A nanobody against a ubiquitin-like domain from Tulasnella calospora

The target is a ubiquitin-like domain-containing protein from Tulasnella calospora MUT 4182, or possibly one domain of it. Its sequence is: MSDFKLIVTDKLGRQVTVTANPSTTVDQLKELVADKTGLSGPEIILGKKNTYVIYSNGTATLSNYKIDERTPLFMRQ

The site is mostly loop and strand, with charged side chains close to exposed hydrophobic ones. The binder is a nanobody with this starting sequence: QVQLQESGGGLVQAGGSLRLSCAVSGSISSLHDVDWYRQAPGKQRELVASLTRGGRTNYADSVKGRFTITRDNAKNTVYLQMNSLKPEDTAVYYCHAVRVILPGGDRIQPYWGQGTQVTVSS

Here is the predicted structure of the unmutated complex.
Amino acid sequence: MSDFKLIVTDKLGRQVTVTANPSTTVDQLKELVADKTGLSGPEIILGKKNTYVIYSNGTATLSNYKIDERTPLFMRQ
Amino acid sequence: QVQLQESGGGLVQAGGSLRLSCAVSGSISSLHDVDWYRQAPGKQRELVASLTRGGRTNYADSVKGRFTITRDNAKNTVYLQMNSLKPEDTAVYYCHAVRVILPGGDRIQPYWGQGTQVTVSS
């Protein structure tokens, strides 16, 4: 079992929690967030909270980006 | 280089209206999203309205139903229509946008305007 929770914050400070694992891709993570928010997954841009970094490679895994349960995430549309 | 320049601020009586403009130098279509923030004296800067690249709008609860953000791509300008203004809307209003920076593609570049003062008297 390698699942962990990620907290994703939007511009309004609203938070969603999704469950993922190191093999989850960025595209899959976008769909997990989309399922909880009603947004369109492809329109979501994920990044590291409080930075200018975005995770633009949809086929890369969370482990490829070194995203783990301690990584606070930010989303924009 | 992208530059953002706000205009349209001023003094208005409570219940009145103002329209703010954010003129974008360069192509507005190169920007991902364009937002309006405000900062009242002694308070933190807060998001007021956001317009995504796909046209979705989001508003702070305090301004919903009173403010409308729109875009005119032909004029490279974003507007904030502010109706039913209240003294608590008094603030400096800032235009903000981001662009994805290449090479790398994994970074955004934020841009801020200088701000325009809105003062709502009772």

Both chains are numbered sequentially, without an antibody scheme. Every structure and outcome here is a computed prediction, not a laboratory measurement.

At the start, Asp33 and Asp35 of the binder's CDR1 pair with target Lys11, and Asp33 also reaches target Arg76. Binder His32 rests on target Ile45 and Gln77, while CDR3 runs along target Tyr52, Ile54 and Ser56. Each mutant is made from the best design so far, which we call the reference.

Relative to the starting design, Thr52 to His in CDR2 with Asp106 to Tyr in CDR3 weakens the predicted association. Thr52 lay against target Gln77, and Asp106 hydrogen-bonded to target Ser56 and the Ile54 backbone. Rings may fit poorly in place of these small polar groups, but the mutant cannot be placed reliably, and neither replacement can be singled out.

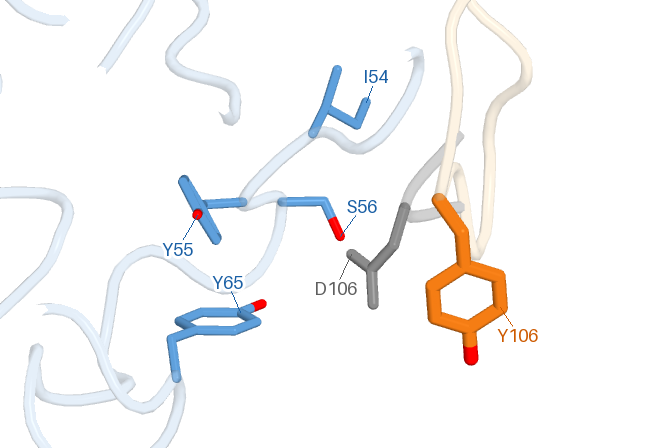
Asp106 to Tyr, with the old side chain gray, the new one orange, and target Ile54, Tyr55, Ser56 and Tyr65 blue. The close-ups each come from a single predicted structure, whose polar contacts are dashed; the text goes by what most predictions agree on, which may be fewer bonds.

Next come Arg56 to Asp in CDR2 and Ile108 to Lys in CDR3. Predicted affinity worsens. Arg56 leaned on target Leu39, and Ile108 on target Tyr52. No dependable pose emerges, though putting a charge against a largely hydrophobic patch is a plausible cost.

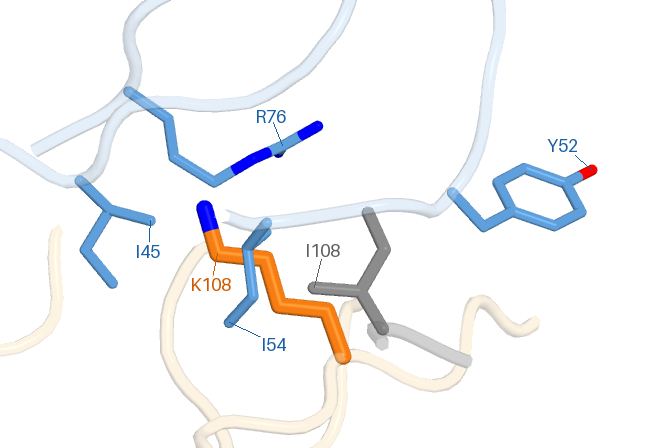
Ile108 to Lys, overlaid on the earlier pose, with target Ile45, Tyr52, Ile54 and Arg76.

With Arg56 to Phe and, in CDR3, Gly104 to Tyr, the nanobody is expected to bind about as well as the reference. Phe56 trades target Leu39 for Glu43 and Gln77, while Tyr104 finds no lasting partner where glycine grazed target Ser56. Binder Ile108 gains contact with target Arg76, but the starting design remains the reference.

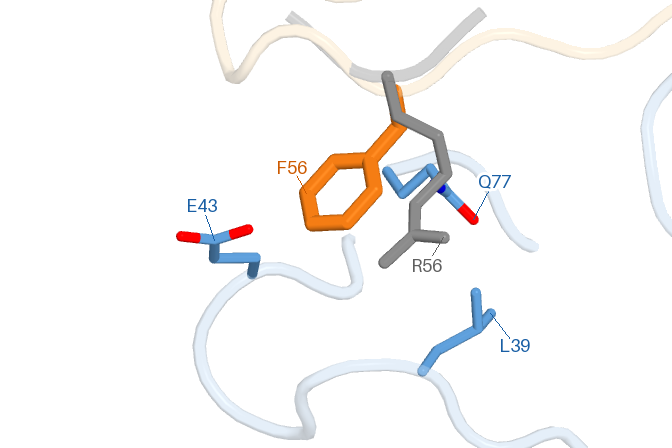
Arg56 to Phe beside target Leu39, Glu43 and Gln77.

Against the reference, Asn58 to Glu in CDR2 with Ile108 to Leu strengthens the modelled association. Asn58 only brushed the target, whereas the longer, charged Glu58 forms a salt bridge with target Arg14. Leu108 keeps the backbone hydrogen bond to target Tyr52 and shifts its packing to target Ile54, Phe74 and Arg76. Either change could account for the gain, and both are carried forward.

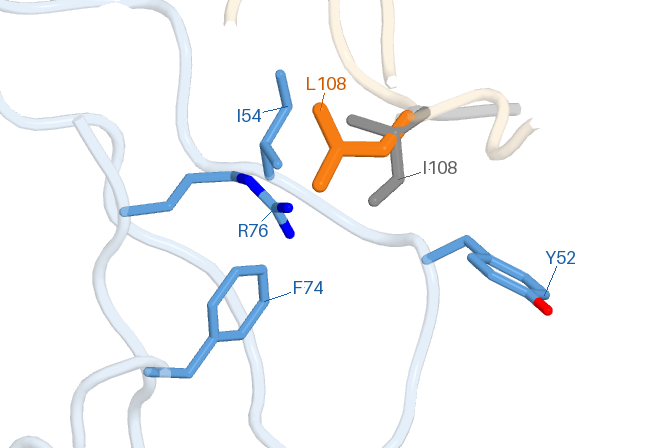
Ile108 to Leu among target Tyr52, Ile54, Phe74 and Arg76.

The next mutant carries Asp33 to Gln and Leu108 to Tyr. Computed affinity falls sharply. Glutamine lacks the charge that paired with target Lys11 and Arg76, and tyrosine may be too bulky for the leucine's niche. Without a trustworthy pose, the cause stays open.

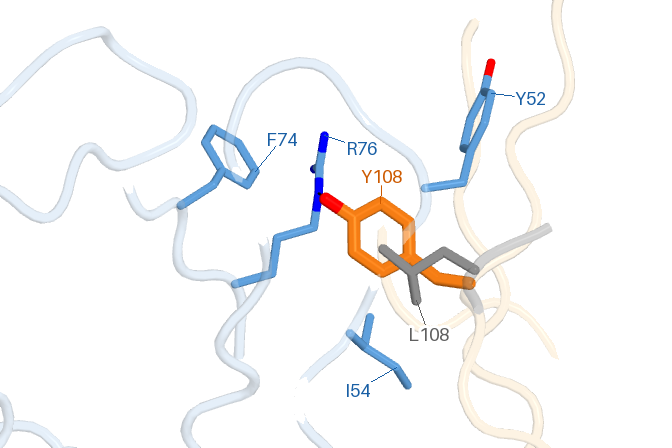
Leu108 to Tyr among target Tyr52, Ile54, Phe74 and Arg76.

With Gly54 to Asn in CDR2 and Gly105 to Ser in CDR3, the nanobody is predicted to bind more tightly. Asn54 just reaches target Glu43, where glycine had no stable contact, and Ser105 retains the backbone hydrogen bond to target Ser56. Elsewhere, binder His96 and Val98 pick up target Tyr52, while the Asp106 bond to target Ser56 and the Leu108 contact with target Phe74 lapse. The benefit may be indirect, through loop shape. This becomes the reference.

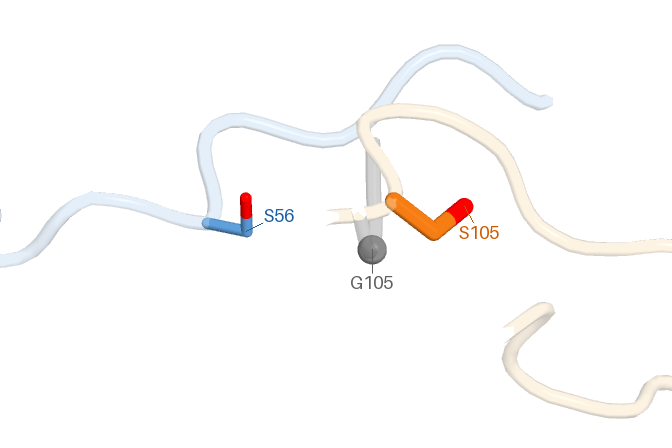
Gly105 to Ser next to target Ser56.

Compared with that design, Arg56 to Ser with Pro110 to Ser in CDR3 greatly weakens the predicted association. Arg56 was by now hydrogen-bonded to target Gln77, and the short serine loses touch with the target. Ser110 lies against target Tyr52 as proline did, but binder His96 and Val98 let go of that ring. Lost reach and a floppier CDR3 could both contribute.

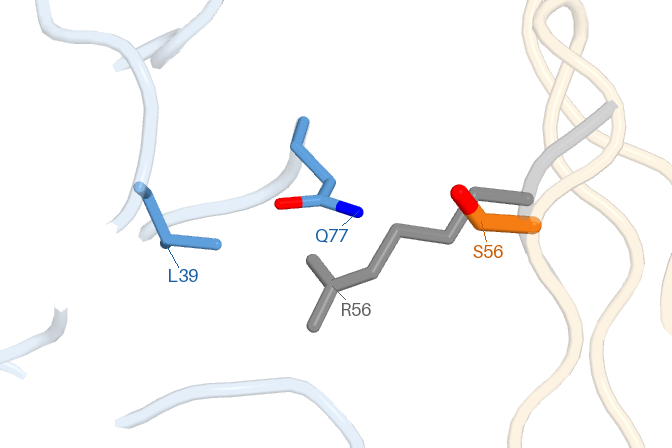
Arg56 to Ser with target Leu39 and Gln77.

Then comes Asn54 to His alone. Predicted affinity is essentially maintained. The ring makes fuller contact with target Glu43 than asparagine did, to no evident benefit, so Asn54 stays.

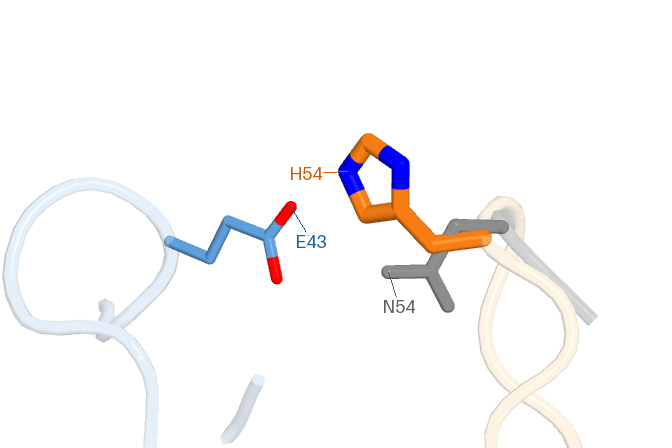
Asn54 to His beside target Glu43.

With Pro103 to Val and Ser105 to Gly, both in CDR3, the nanobody is expected to bind more tightly. Position 103 stays clear of the target, and position 105 loses its bond to target Ser56. Binder Asp106 now settles against target Ile54 and Ser56 and regains its hydrogen bond to the latter, while contacts around target Tyr52 thin out. Perhaps the loop relaxes into a better shape. Both replacements are kept.

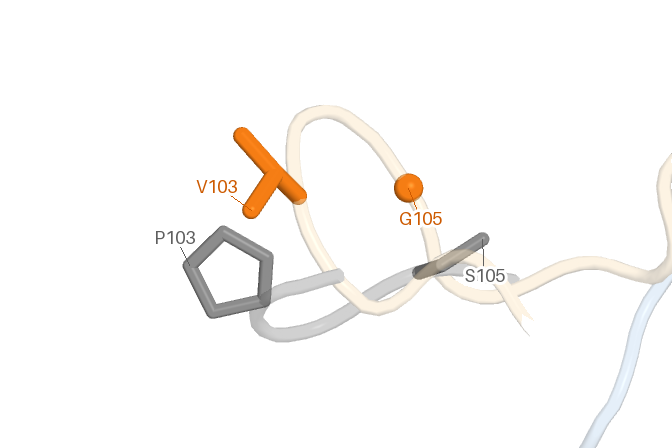
Pro103 to Val and Ser105 to Gly, with the old binder overlaid on the new pose and no target residue near enough to draw.

Relative to the reference, Arg107 to Ile in CDR3 greatly weakens the modelled association. Arginine only skimmed target Tyr52, Val53 and Ile54, whereas isoleucine sits against that tyrosine. The contacts do not explain the loss.

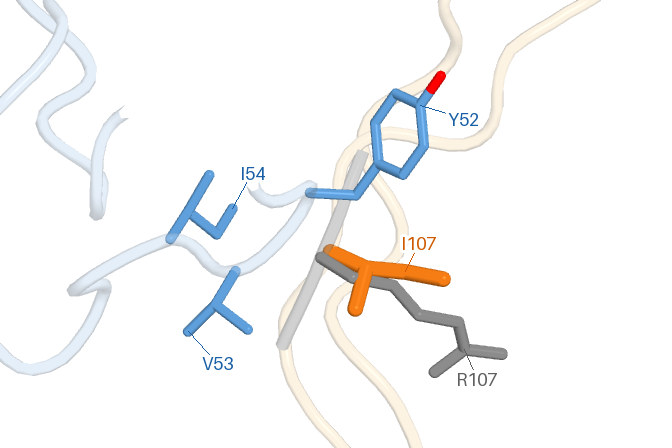
Arg107 to Ile alongside target Tyr52, Val53 and Ile54.

Next are Leu102 to Phe and Asp106 to Glu, also in CDR3. Computed affinity worsens considerably. Position 102 remains marginal to the interface. Glu106 keeps the aspartate's contacts and adds hydrogen bonds to target Tyr65 and the Ser56 backbone, so the contacts offer no explanation. Extra hydrogen bonds do not guarantee a better design.

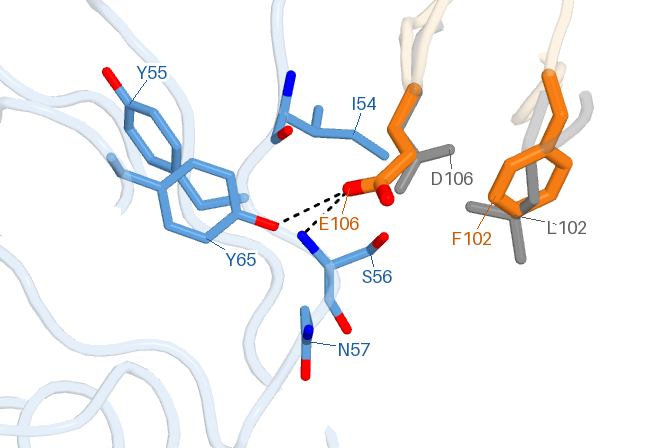
Asp106 to Glu and Leu102 to Phe, with target Ile54, Tyr55, Ser56, Asn57 and Tyr65.

With His32 to Tyr and Asn54 to Thr, the nanobody is predicted to bind more loosely. Tyr32 preserves the packing against target Ile45 and Gln77 and adds target Arg76 and the Glu43 backbone. Thr54, however, loses the hydrogen bond that Asn54 makes to target Glu43 in the current reference. That loss or the larger ring may be responsible.

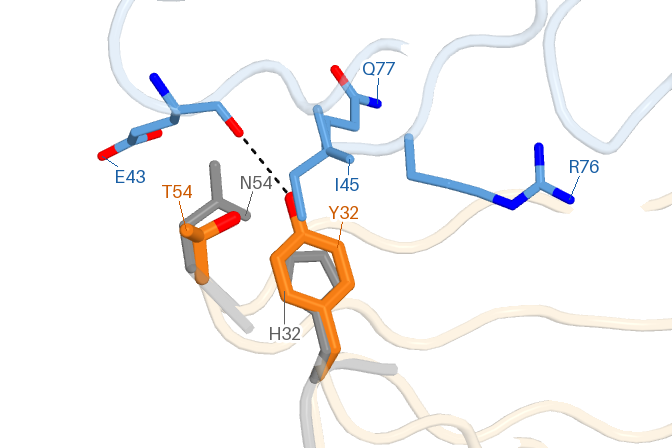
His32 to Tyr and Asn54 to Thr, with target Glu43, Ile45, Arg76 and Gln77.

Against the same reference, Asp33 to Asn with Asp106 to Leu severely weakens the predicted association. Asn33 lacks the charge that paired with target Lys11, and the Leu106 side chain cannot hydrogen-bond to target Ser56. The mutant has no reliable pose to tell us which matters.

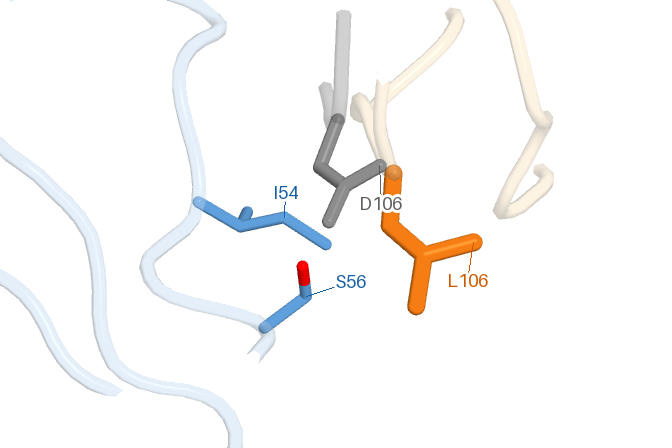
Asp106 to Leu beside target Ile54 and Ser56.

The next mutant has only Asp33 to Ala. Predicted affinity improves. Ala33 gives up the salt bridge to target Lys11 and merely grazes target Arg76, and binder Asp35 also releases Lys11. In exchange, binder Ser50 hydrogen-bonds to target Arg76, Arg56 pairs with target Glu43, and His32 bonds to the backbone of target Gln77. A small side chain apparently lets the polar network rearrange, so lost charge alone probably does not explain the Gln33 and Asn33 mutants. Ala33 joins the reference.

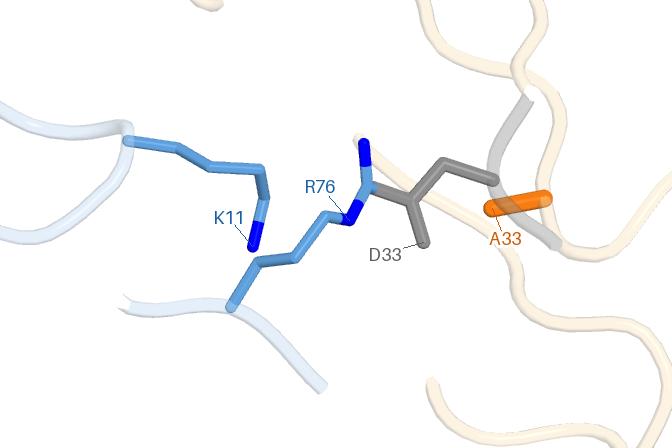
Asp33 to Ala near target Lys11 and Arg76.

With Asn54 to Gly and Leu108 to Val, the nanobody is expected to bind far more loosely. Gly54 loses a light touch on target Glu43, and the shorter Val108 leaves target Ile54 for Tyr52 and Arg76. Binder Asp35 and Ser50 switch from target Arg76 to Lys11, which binder Glu58 releases. Either replacement might have unsettled the network.

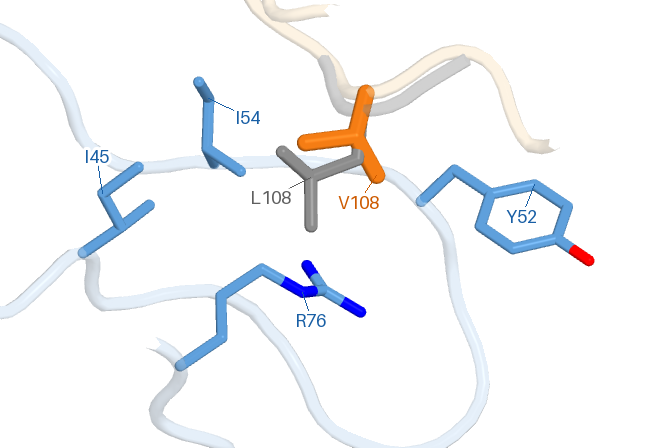
Leu108 to Val among target Ile45, Tyr52, Ile54 and Arg76.

Relative to the reference, Glu58 to Lys with Asp106 to Gly greatly weakens the computed association. Glu58 bridged target Lys11 and Arg14, which would probably repel a lysine despite the nearby target Asp10. Glycine removes the side chain that lay against target Ile54 and Ser56. With no convincing pose, both explanations remain inferences.

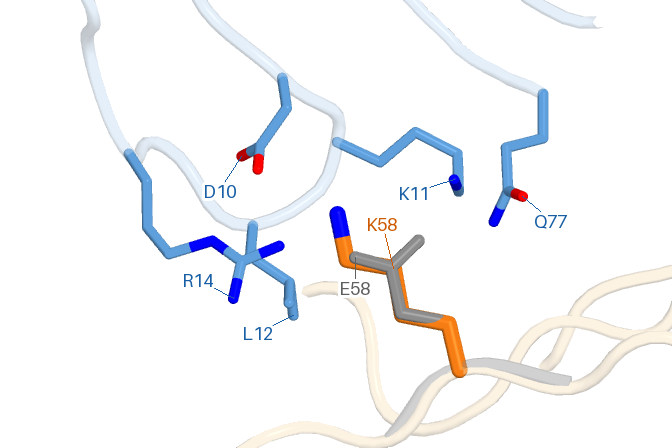
Glu58 to Lys, overlaid on the earlier pose, with target Asp10, Lys11, Leu12, Arg14 and Gln77.

The best design is therefore the one that introduced Ala33, and it is predicted to bind far better than the start. It carries Asp33 to Ala, Gly54 to Asn, Asn58 to Glu, Pro103 to Val and Ile108 to Leu, and its interface is modelled with confidence. Its sequence is: QVQLQESGGGLVQAGGSLRLSCAVSGSISSLHAVDWYRQAPGKQRELVASLTRNGRTEYADSVKGRFTITRDNAKNTVYLQMNSLKPEDTAVYYCHAVRVILVGGDRLQPYWGQGTQVTVSS

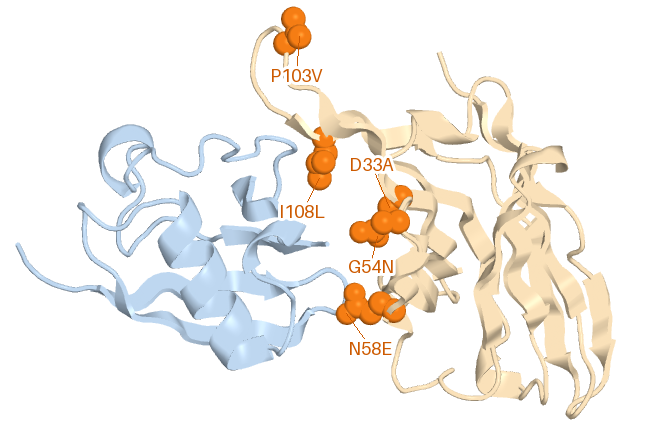
The final complex, with the target pale blue, the binder pale orange, and side chains that differ from the start as orange spheres.

The predictions favor a binder that meets the target's basic residues with well-placed acids, Glu58 for target Lys11 and Arg14 and Asp35 for target Arg76, with a small alanine at binder position 33. Binder Arg56 reaches target Glu43, although phenylalanine was tolerated there in an early pair. Binder His32 and Thr52 cover target Gln77, and framework Leu47 covers target Lys11 and Leu12.

In CDR3 they favor backbone hydrogen bonds to target Tyr52 and Ile54, with aspartate at 106 for target Ser56, arginine retained at 107, leucine at 108 against target Ile54, and Pro110 against target Tyr52. They argue directly against isoleucine at 107. Less certainly, since these came in pairs, they disfavor replacing Asp106, a charged, aromatic or shorter residue at 108, serine or aspartate at 56, and a positive charge at 58.